# Designing a minibinder for a fatty-acid binding protein

How do you hold on to a patch of protein that is mostly greasy, but has polar groups mixed in? Hydrophobic side chains need closely fitting partners, while burying a polar group can be costly. That is the problem posed by our target, a cytosolic fatty-acid binding domain protein from Rhabditina nematodes. All structures and binding changes here are computed predictions, not observations.

Target sequence: MFYCLLRFAHCSLQKKMPIANDIVGKWNFVSSENFDEYLKAVGVGWAVRTIATKTKPTLDFVIEGDEWRMTSTSTFKTFTLKFKLGVPFDDKTADGRDTGNVVTVENDRLIHVETGKNGGADSRIERYIENGKLIIVCSSGSAKSTRVYEKAA

Starting minibinder, 93 residues: EEEKEELFEEIVELLLEGLENNPEEVDLEDLKQAQEVLLPMIKYLGKHKDERTDKLLEKYAKLQDSTDEDSYEKLRALLSAIRQALKERRKKQ

Predicted complex (target, then binder):
């Protein structure tokens, strides 16, 4: 009884979240601000930051039932993140850090909290749609990066 | 194509300049994390005749001689690829 009610409420909330409909599909990279500072704050070394700041990925979001998938594709690497809203999971970031993770929707923003393992830095990634663009804000400590994507044709 | 080659060359140049100018600040573990992406790029550049690329590969080969033993193993695959690229270019002359 209670388990079925919680599952029903969760599915109903997903259908009432405009970001779930707006974010689905492919996105082309537009711009980045302060990404090197963010990467340094989360402990990414100089060589990997050099590669990352020159990389212009495309993103592809797919939602199947309650499973979300984000595929990031670039010249150097393709990776896929899979998650269910509110369900903790472990992952290795594109730059190689081991993290604990939870993704939620708050105020129509996709909020991804990364908790560094073994003394690693924590990170917060907010994704939202504004004026037809996908805005991604990455923060750790006082470092903050804003990256912008536009819908692919 | 040309844009991909220019990006590879730019990244390799920046990494080699950093290794040469501030070797004590470059983390070998960081380079290991990057090497799976960088090795194909360095081998690609080493197979192309480009005076800038030759100078960069030679700079990096010299840096290997100054690397301490504790750090060397994690850079060994990268340094071997650079040295092999230099050998292939010398054979073509």
């Amino acid at each position: 009884m209670f388990y079925c009610l919680l599952r029903f409420a969760h599915c109903s909330l997903q259908k009432k979240m405009p970001i779930a409909n707006d974010i689905v599909g492919k996105w082309n990279f537009v711009s980045s601000e302060n990404f090197d500072e963010y990467l340094k704050a989360v402990g990414v070394g100089w060589a990997v930051r050099t590669i990352a700041t020159k990389t212009k990925p495309t993103l592809d979001f797919v939602i199947e039932g309650d499973e979300w998938r984000m595929t990031s594709t670039s010249t150097f690497k393709t990776f896929t993140l899979k998650f269910k809203l509110g369900v903790p999971f472990d992952d290795k970031t594109a730059d190689g850090r081991d993290t604990g993770n939870v993704v939620t929707v708050e105020n129509d923003r996709l909020i991804h909290v990364e908790t560094g393992k073994n003394g690693g830095a924590d990170s917060r990634i907010e994704r939202y749609i504004e004026n037809g663009k996908l805005i991604i804000v990455c923060s750790s400590g006082s470092a903050k990066s804003t990256r912008v994507y536009e819908k692919a044709a | 194509e040309e844009e991909k080659e220019e990006l590879f060359e730019e990244i390799v140049e920046l990494l080699l300049e950093g290794l040469e100018n501030n070797p004590e600040e470059v983390d070998l573990e960081d380079l290991k994390q990057a090497q799976e992406v960088l090795l194909p790029m360095i081998k690609y550049l080493g197979k192309h005749k480009d005076e800038r690329t030759d100078k960069l590969l030679e700079k990096y080969a010299k840096l290997q001689d100054s690397t301490d033993e504790d750090s060397y193993e994690k850079l060994r695959a990268l340094l071997s690829a650079i040295r092999q690229a230099l050998k292939e270019r010398r054979k073509k002359q």

The target offers W46, A47, V48, T50, I51 and K54 in a helical stretch, and G45, T55, T75 and F76 in loops. The binder faces them mainly with its first two helices. Each trial alters the best design so far, called the template, and is compared with it.

## Trial 1: positions 14 and 18

Changing L to Q at position 14 and G to I at position 18 is predicted to hurt binding. In the template, these helix 1 residues rest against the target's T50 and skim its W46, respectively. The variant has no reliable bound structure, so contacts cannot explain the loss, and both changes are dropped.

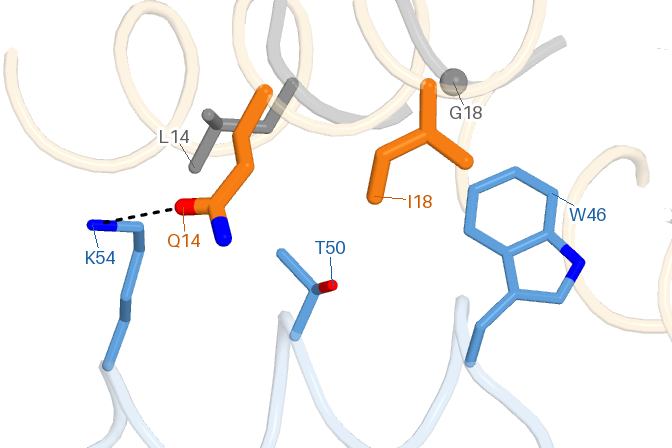
L to Q at 14 and G to I at 18, with old side chains gray, new ones orange, and target W46, T50 and K54 blue. Here and below, any dashes link polar atoms that lie close in one sampled model; the discussion ignores those that don't recur across predictions.

## Trial 2: positions 10 and 55

Following E to S at position 10 and K to E at position 55, the modelled complex is more stable. In helix 1, a salt bridge to the target's K54 gives way to a glancing contact, while position 55, in helix 3, stays off the interface. Binder F8 loses target T75 and F76, but binder A34, L38 and M41 gain target A47, F76 and T75, respectively. A small shift in fit may outweigh the salt bridge. Both changes enter the template, with credit unassigned.

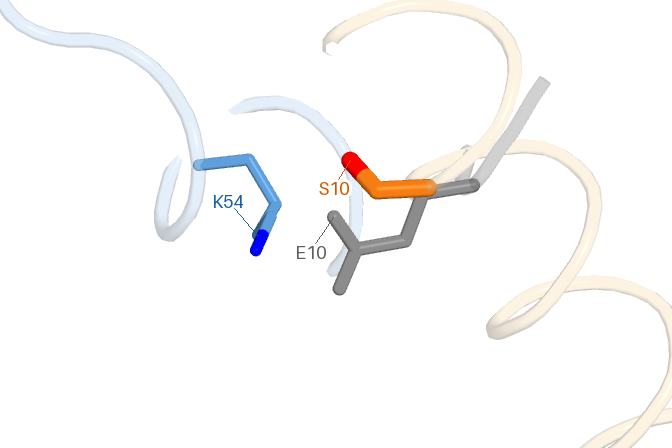
E to S at 10, beside target K54.

## Trial 3: position 40

From what the model says, P to T at position 40 likely enhances binding, so it is kept. This helix 2 residue goes from grazing the target's F76 to sitting against it. Binder F8 regains target T75 and F76, and binder S10 hydrogen-bonds to target K54, though helix 2 gives up some contact with target W46, A47 and I51. Proline lacks the backbone NH that helices rely on, so threonine may let this one settle better.

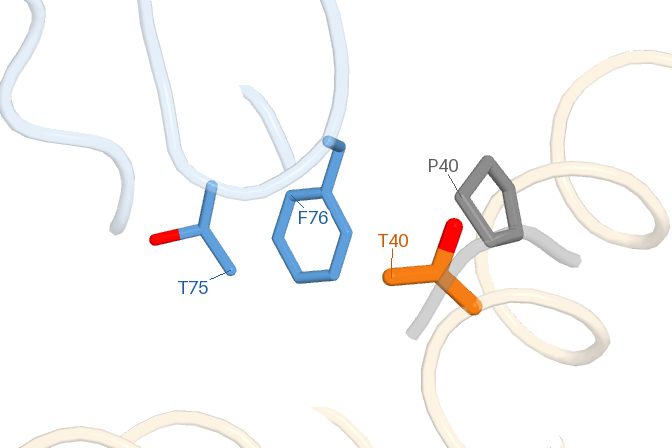
P to T at 40, with target T75 and F76.

## Trial 4: position 18

G to K at position 18 seems, in the prediction, to hurt binding. Lysine reaches the target's W46 more fully than glycine, but brings positive charge near target R49. Binder D30 gains contact with W46 yet loses a hydrogen bond to the target's V48 backbone, while binder L15 and L19 lose target A47 and W46, respectively. Repulsion or crowding could be responsible. Glycine stays.

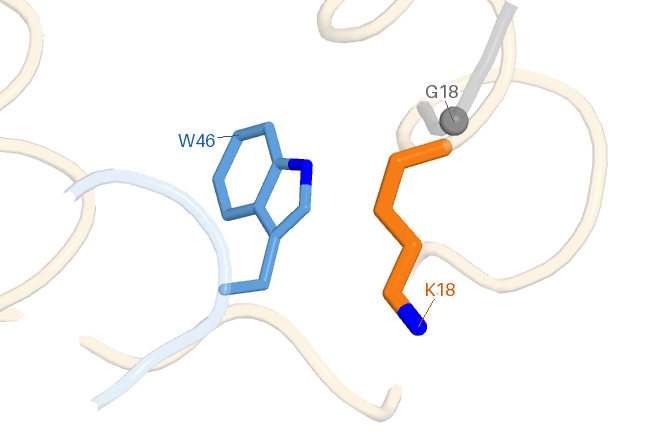
G to K at 18, next to target W46.

## Trial 5: positions 15 and 19

After L to I at position 15 and L to Q at position 19, the computed complex is less stable. Position 15 trades the target's W46 for I51, keeping A47 and T50, and polar Q19 only brushes the W46 ring that leucine lay against. Helix 1 plausibly covers that tryptophan too poorly now. Neither change is kept.

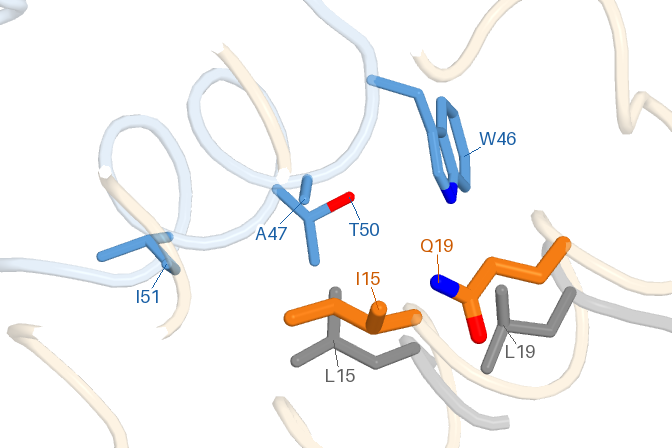
L to I at 15 and L to Q at 19, with target W46, A47, T50 and I51.

## Trial 6: positions 18, 19 and 41

The model says that G to W at position 18, L to F at position 19 and M to F at position 41 together likely diminish binding sharply. W18 and F19 both meet the target's W46, and F41 meets target F76 as methionine did. Binder Q33 gains a hydrogen bond to target G45, but those from binder S10 to target K54 and binder D30 to target A47 disappear. The rigid rings may force a poorer fit, and all are discarded.

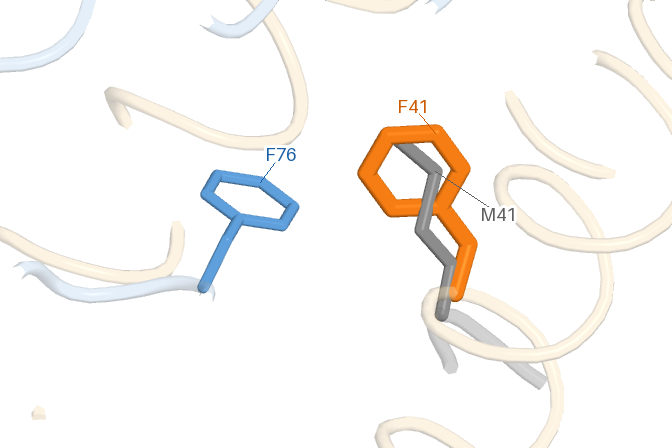
M to F at 41 beside target F76, with the old binder overlaid on the new pose.

## Trial 7: positions 15, 34 and 62

L to F at position 15, A to I at position 34 and K to A at position 62 are predicted to help binding. F15 keeps leucine's target partners, W46, A47 and T50, and adds I51. In helix 2, I34 rests on target A47, which alanine only skimmed. Position 62, in helix 3, remains off the interface. Fuller hydrophobic coverage is a reasonable explanation, though no single change can claim it. All three carry forward.

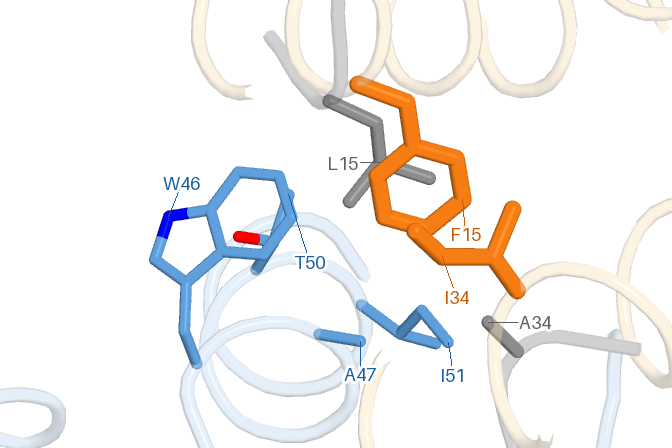
L to F at 15 and A to I at 34, with target W46, A47, T50 and I51.

## Trial 8: position 4

With K to T at position 4, the modelled complex is about equally stable. The shorter side chain, near the start of helix 1, hardly reaches the target's T75, which lysine leaned on, while binder L7 picks up target F76. This edge contact seems dispensable. The template keeps lysine.

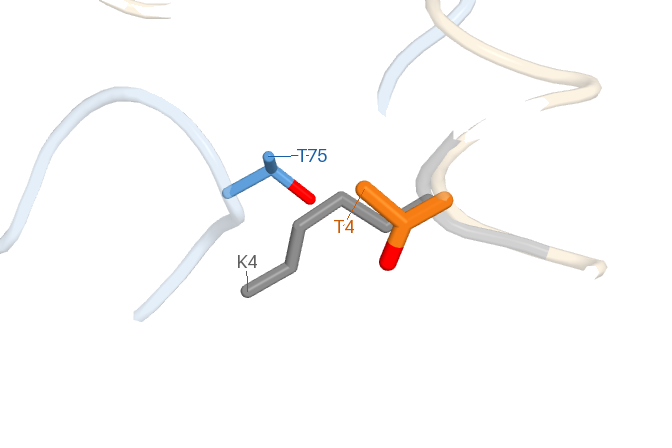
K to T at 4, near target T75.

## Trial 9: positions 15 and 33

According to the model, F to L at position 15 with Q to V at position 33 likely has little effect on binding. Leucine retains the target's W46 and T50 but releases A47 and I51. In helix 2, V33 adds target A47 to glutamine's contact with V48, and binder I11 reaches target I51. Neighbors may be covering for the missing ring. The template is unchanged.

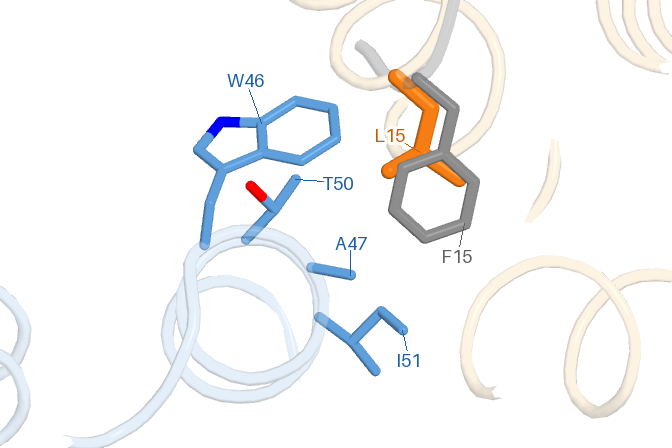
F to L at 15, with target W46, A47, T50 and I51.

## Trial 10: position 15

F to N at position 15 is predicted to hurt binding badly. Asparagine only grazes the target's W46, A47, T50 and I51, and binder D30 loses its hydrogen bonds to the backbone of W46 and A47. New contacts from binder L7, I11 and L19 do not compensate. A small polar amide probably leaves this greasy surface underfilled, so F15 stays.

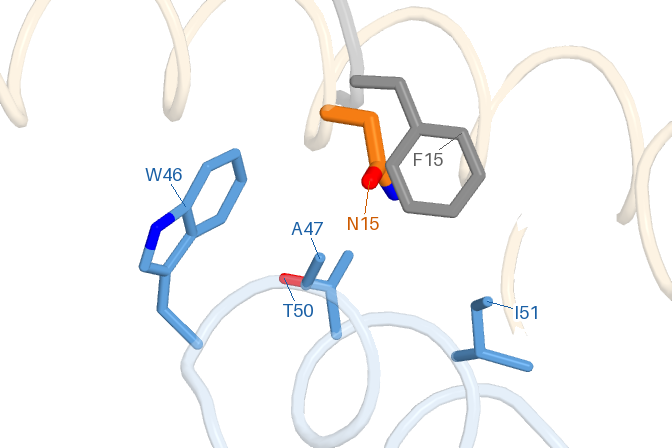
F to N at 15, with target W46, A47, T50 and I51.

## Trial 11: positions 4, 11 and 26

Following K to Y at position 4, I to L at position 11 and V to Y at position 26, the computed complex is less stable. Y4 leaves the target's T75, L11 adds target T50 to K54 and F76, and Y26, in a loop, keeps valine's contact with target W46. Binder F15 loses target A47, and binder M41 loses target F76. The new shapes may unsettle their neighbors, but the culprit is unclear. None is kept.

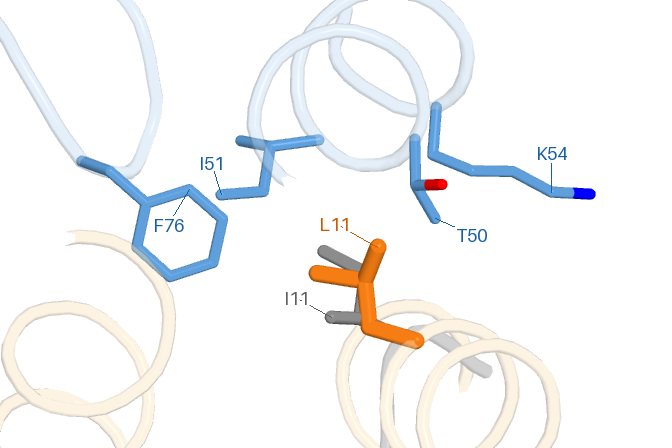
I to L at 11, with target T50, I51, K54 and F76.

## Trial 12: positions 33 and 87

The model suggests that Q to V at position 33 and K to R at position 87 leave binding about the same. V33 keeps the target's V48 and gains A47, but binder I34 loses A47, which looks like an even trade. Position 87, in helix 4, is off the interface either way. The template stands.

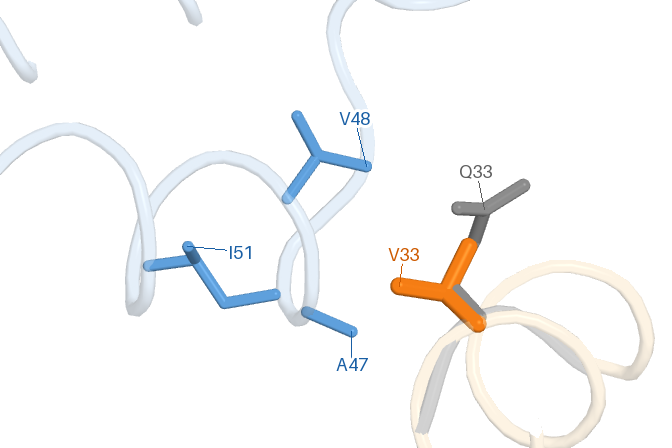
Q to V at 33, with target A47, V48 and I51.

## Trial 13: positions 14 and 37

L to T at position 14 with V to A at position 37 is predicted to help binding. T14 keeps leucine's contacts with the target's T50 and K54, a partly polar pair that may suit threonine. In helix 2, A37 keeps target F76 but gives up I51, which binder I11 now reaches. Smaller side chains may let the helices seat better, though their contributions cannot be separated. Both join the template.

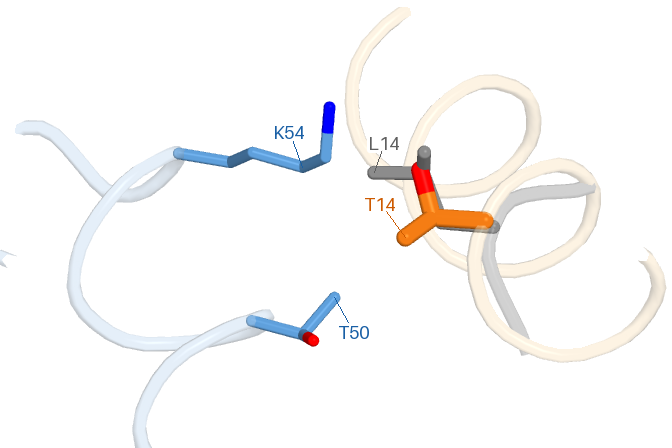
L to T at 14, with target T50 and K54.

## Trial 14: positions 5, 26 and 33

After E to L at position 5, V to I at position 26 and Q to V at position 33, predicted stability is about the same. Position 5 stays clear of the target, I26 meets target W46 as valine did, and V33 again takes target A47 from binder I34. A new hydrogen bond between binder T14 and target K54 brings no evident net gain. The changes are set aside.

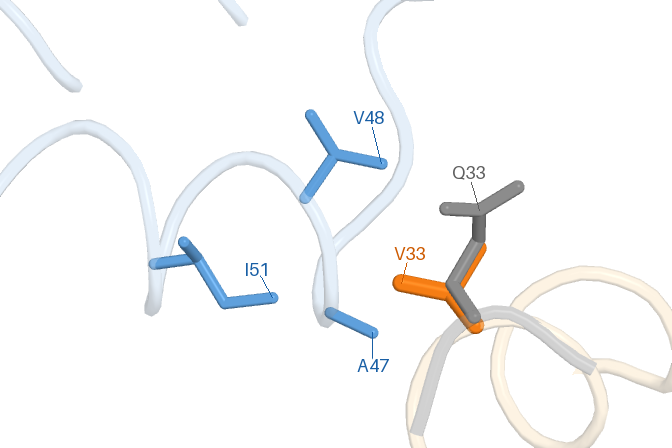
Q to V at 33, beside target A47, V48 and I51.

## Trial 15: positions 33 and 92

From what the model says, Q to V at position 33 with K to Q at position 92 likely makes little difference to binding. Position 92, in helix 4, has no lasting target contact before or after. Once more, V33 seems merely to replace binder I34 at target A47, and the template stays.

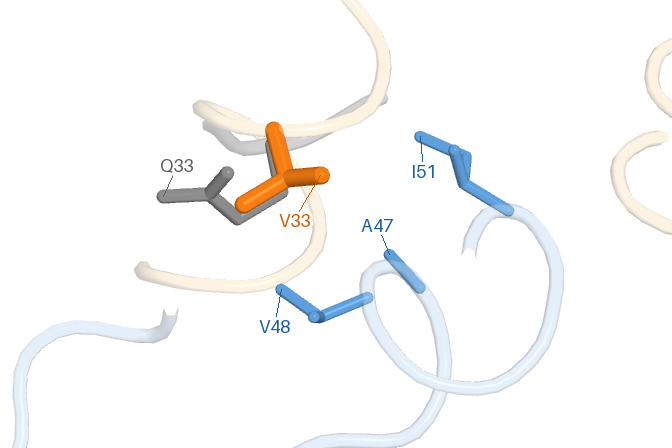
Q to V at 33, near target A47, V48 and I51.

## Trial 16: positions 15 and 37

F to N at position 15 with A to V at position 37 is predicted to hurt binding severely. N15 swaps the ring's broad coverage for a hydrogen bond to the target's T50. V37 regains target I51 alongside F76, while binder D30 loses its hydrogen bond to target W46. Since N15 alone also caused a large predicted loss, it is the likelier cause. Both changes are dropped.

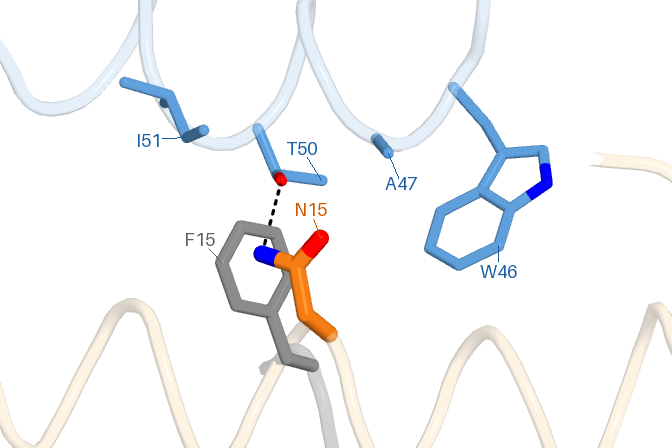
F to N at 15, facing target W46, A47, T50 and I51.

## What this target wants

The best design comes from trial 13 and combines the changes of trials 2, 3, 7 and 13. It is predicted to bind far better than the start, with a confidently modelled interface.

Final sequence: EEEKEELFESIVETFLEGLENNPEEVDLEDLKQIQEALLTMIKYLGKHKDERTDELLEKYAALQDSTDEDSYEKLRALLSAIRQALKERRKKQ

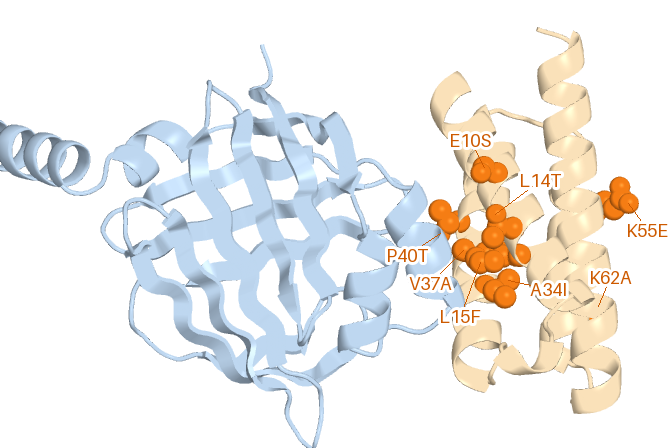
The final complex, with the target pale blue, the binder pale orange, and side chains that differ from the start as orange spheres.

The predictions favor a sizable hydrophobic residue at binder position 15, over target W46, A47, T50 and I51. Phenylalanine suits it, as does leucine alongside V33. Next to it, binder D30 hydrogen-bonds to the target's W46 and A47 backbone, with V26 and I34 adding nonpolar cover.

Target F76 is surrounded by binder F8, I11, A37, T40 and M41, and threonine is favored over proline at 40. Near target K54, the best design uses small, hydroxyl-bearing S10 and T14, with no need for the original salt bridge. Binder position 4 tolerates threonine, and 33 tolerates valine.

The predictions argue against asparagine at 15, lysine at 18, and adding aromatic rings at 18, 19 and 41 together. Every variant that replaced G18 fared worse, so the safest choice is to leave that position small.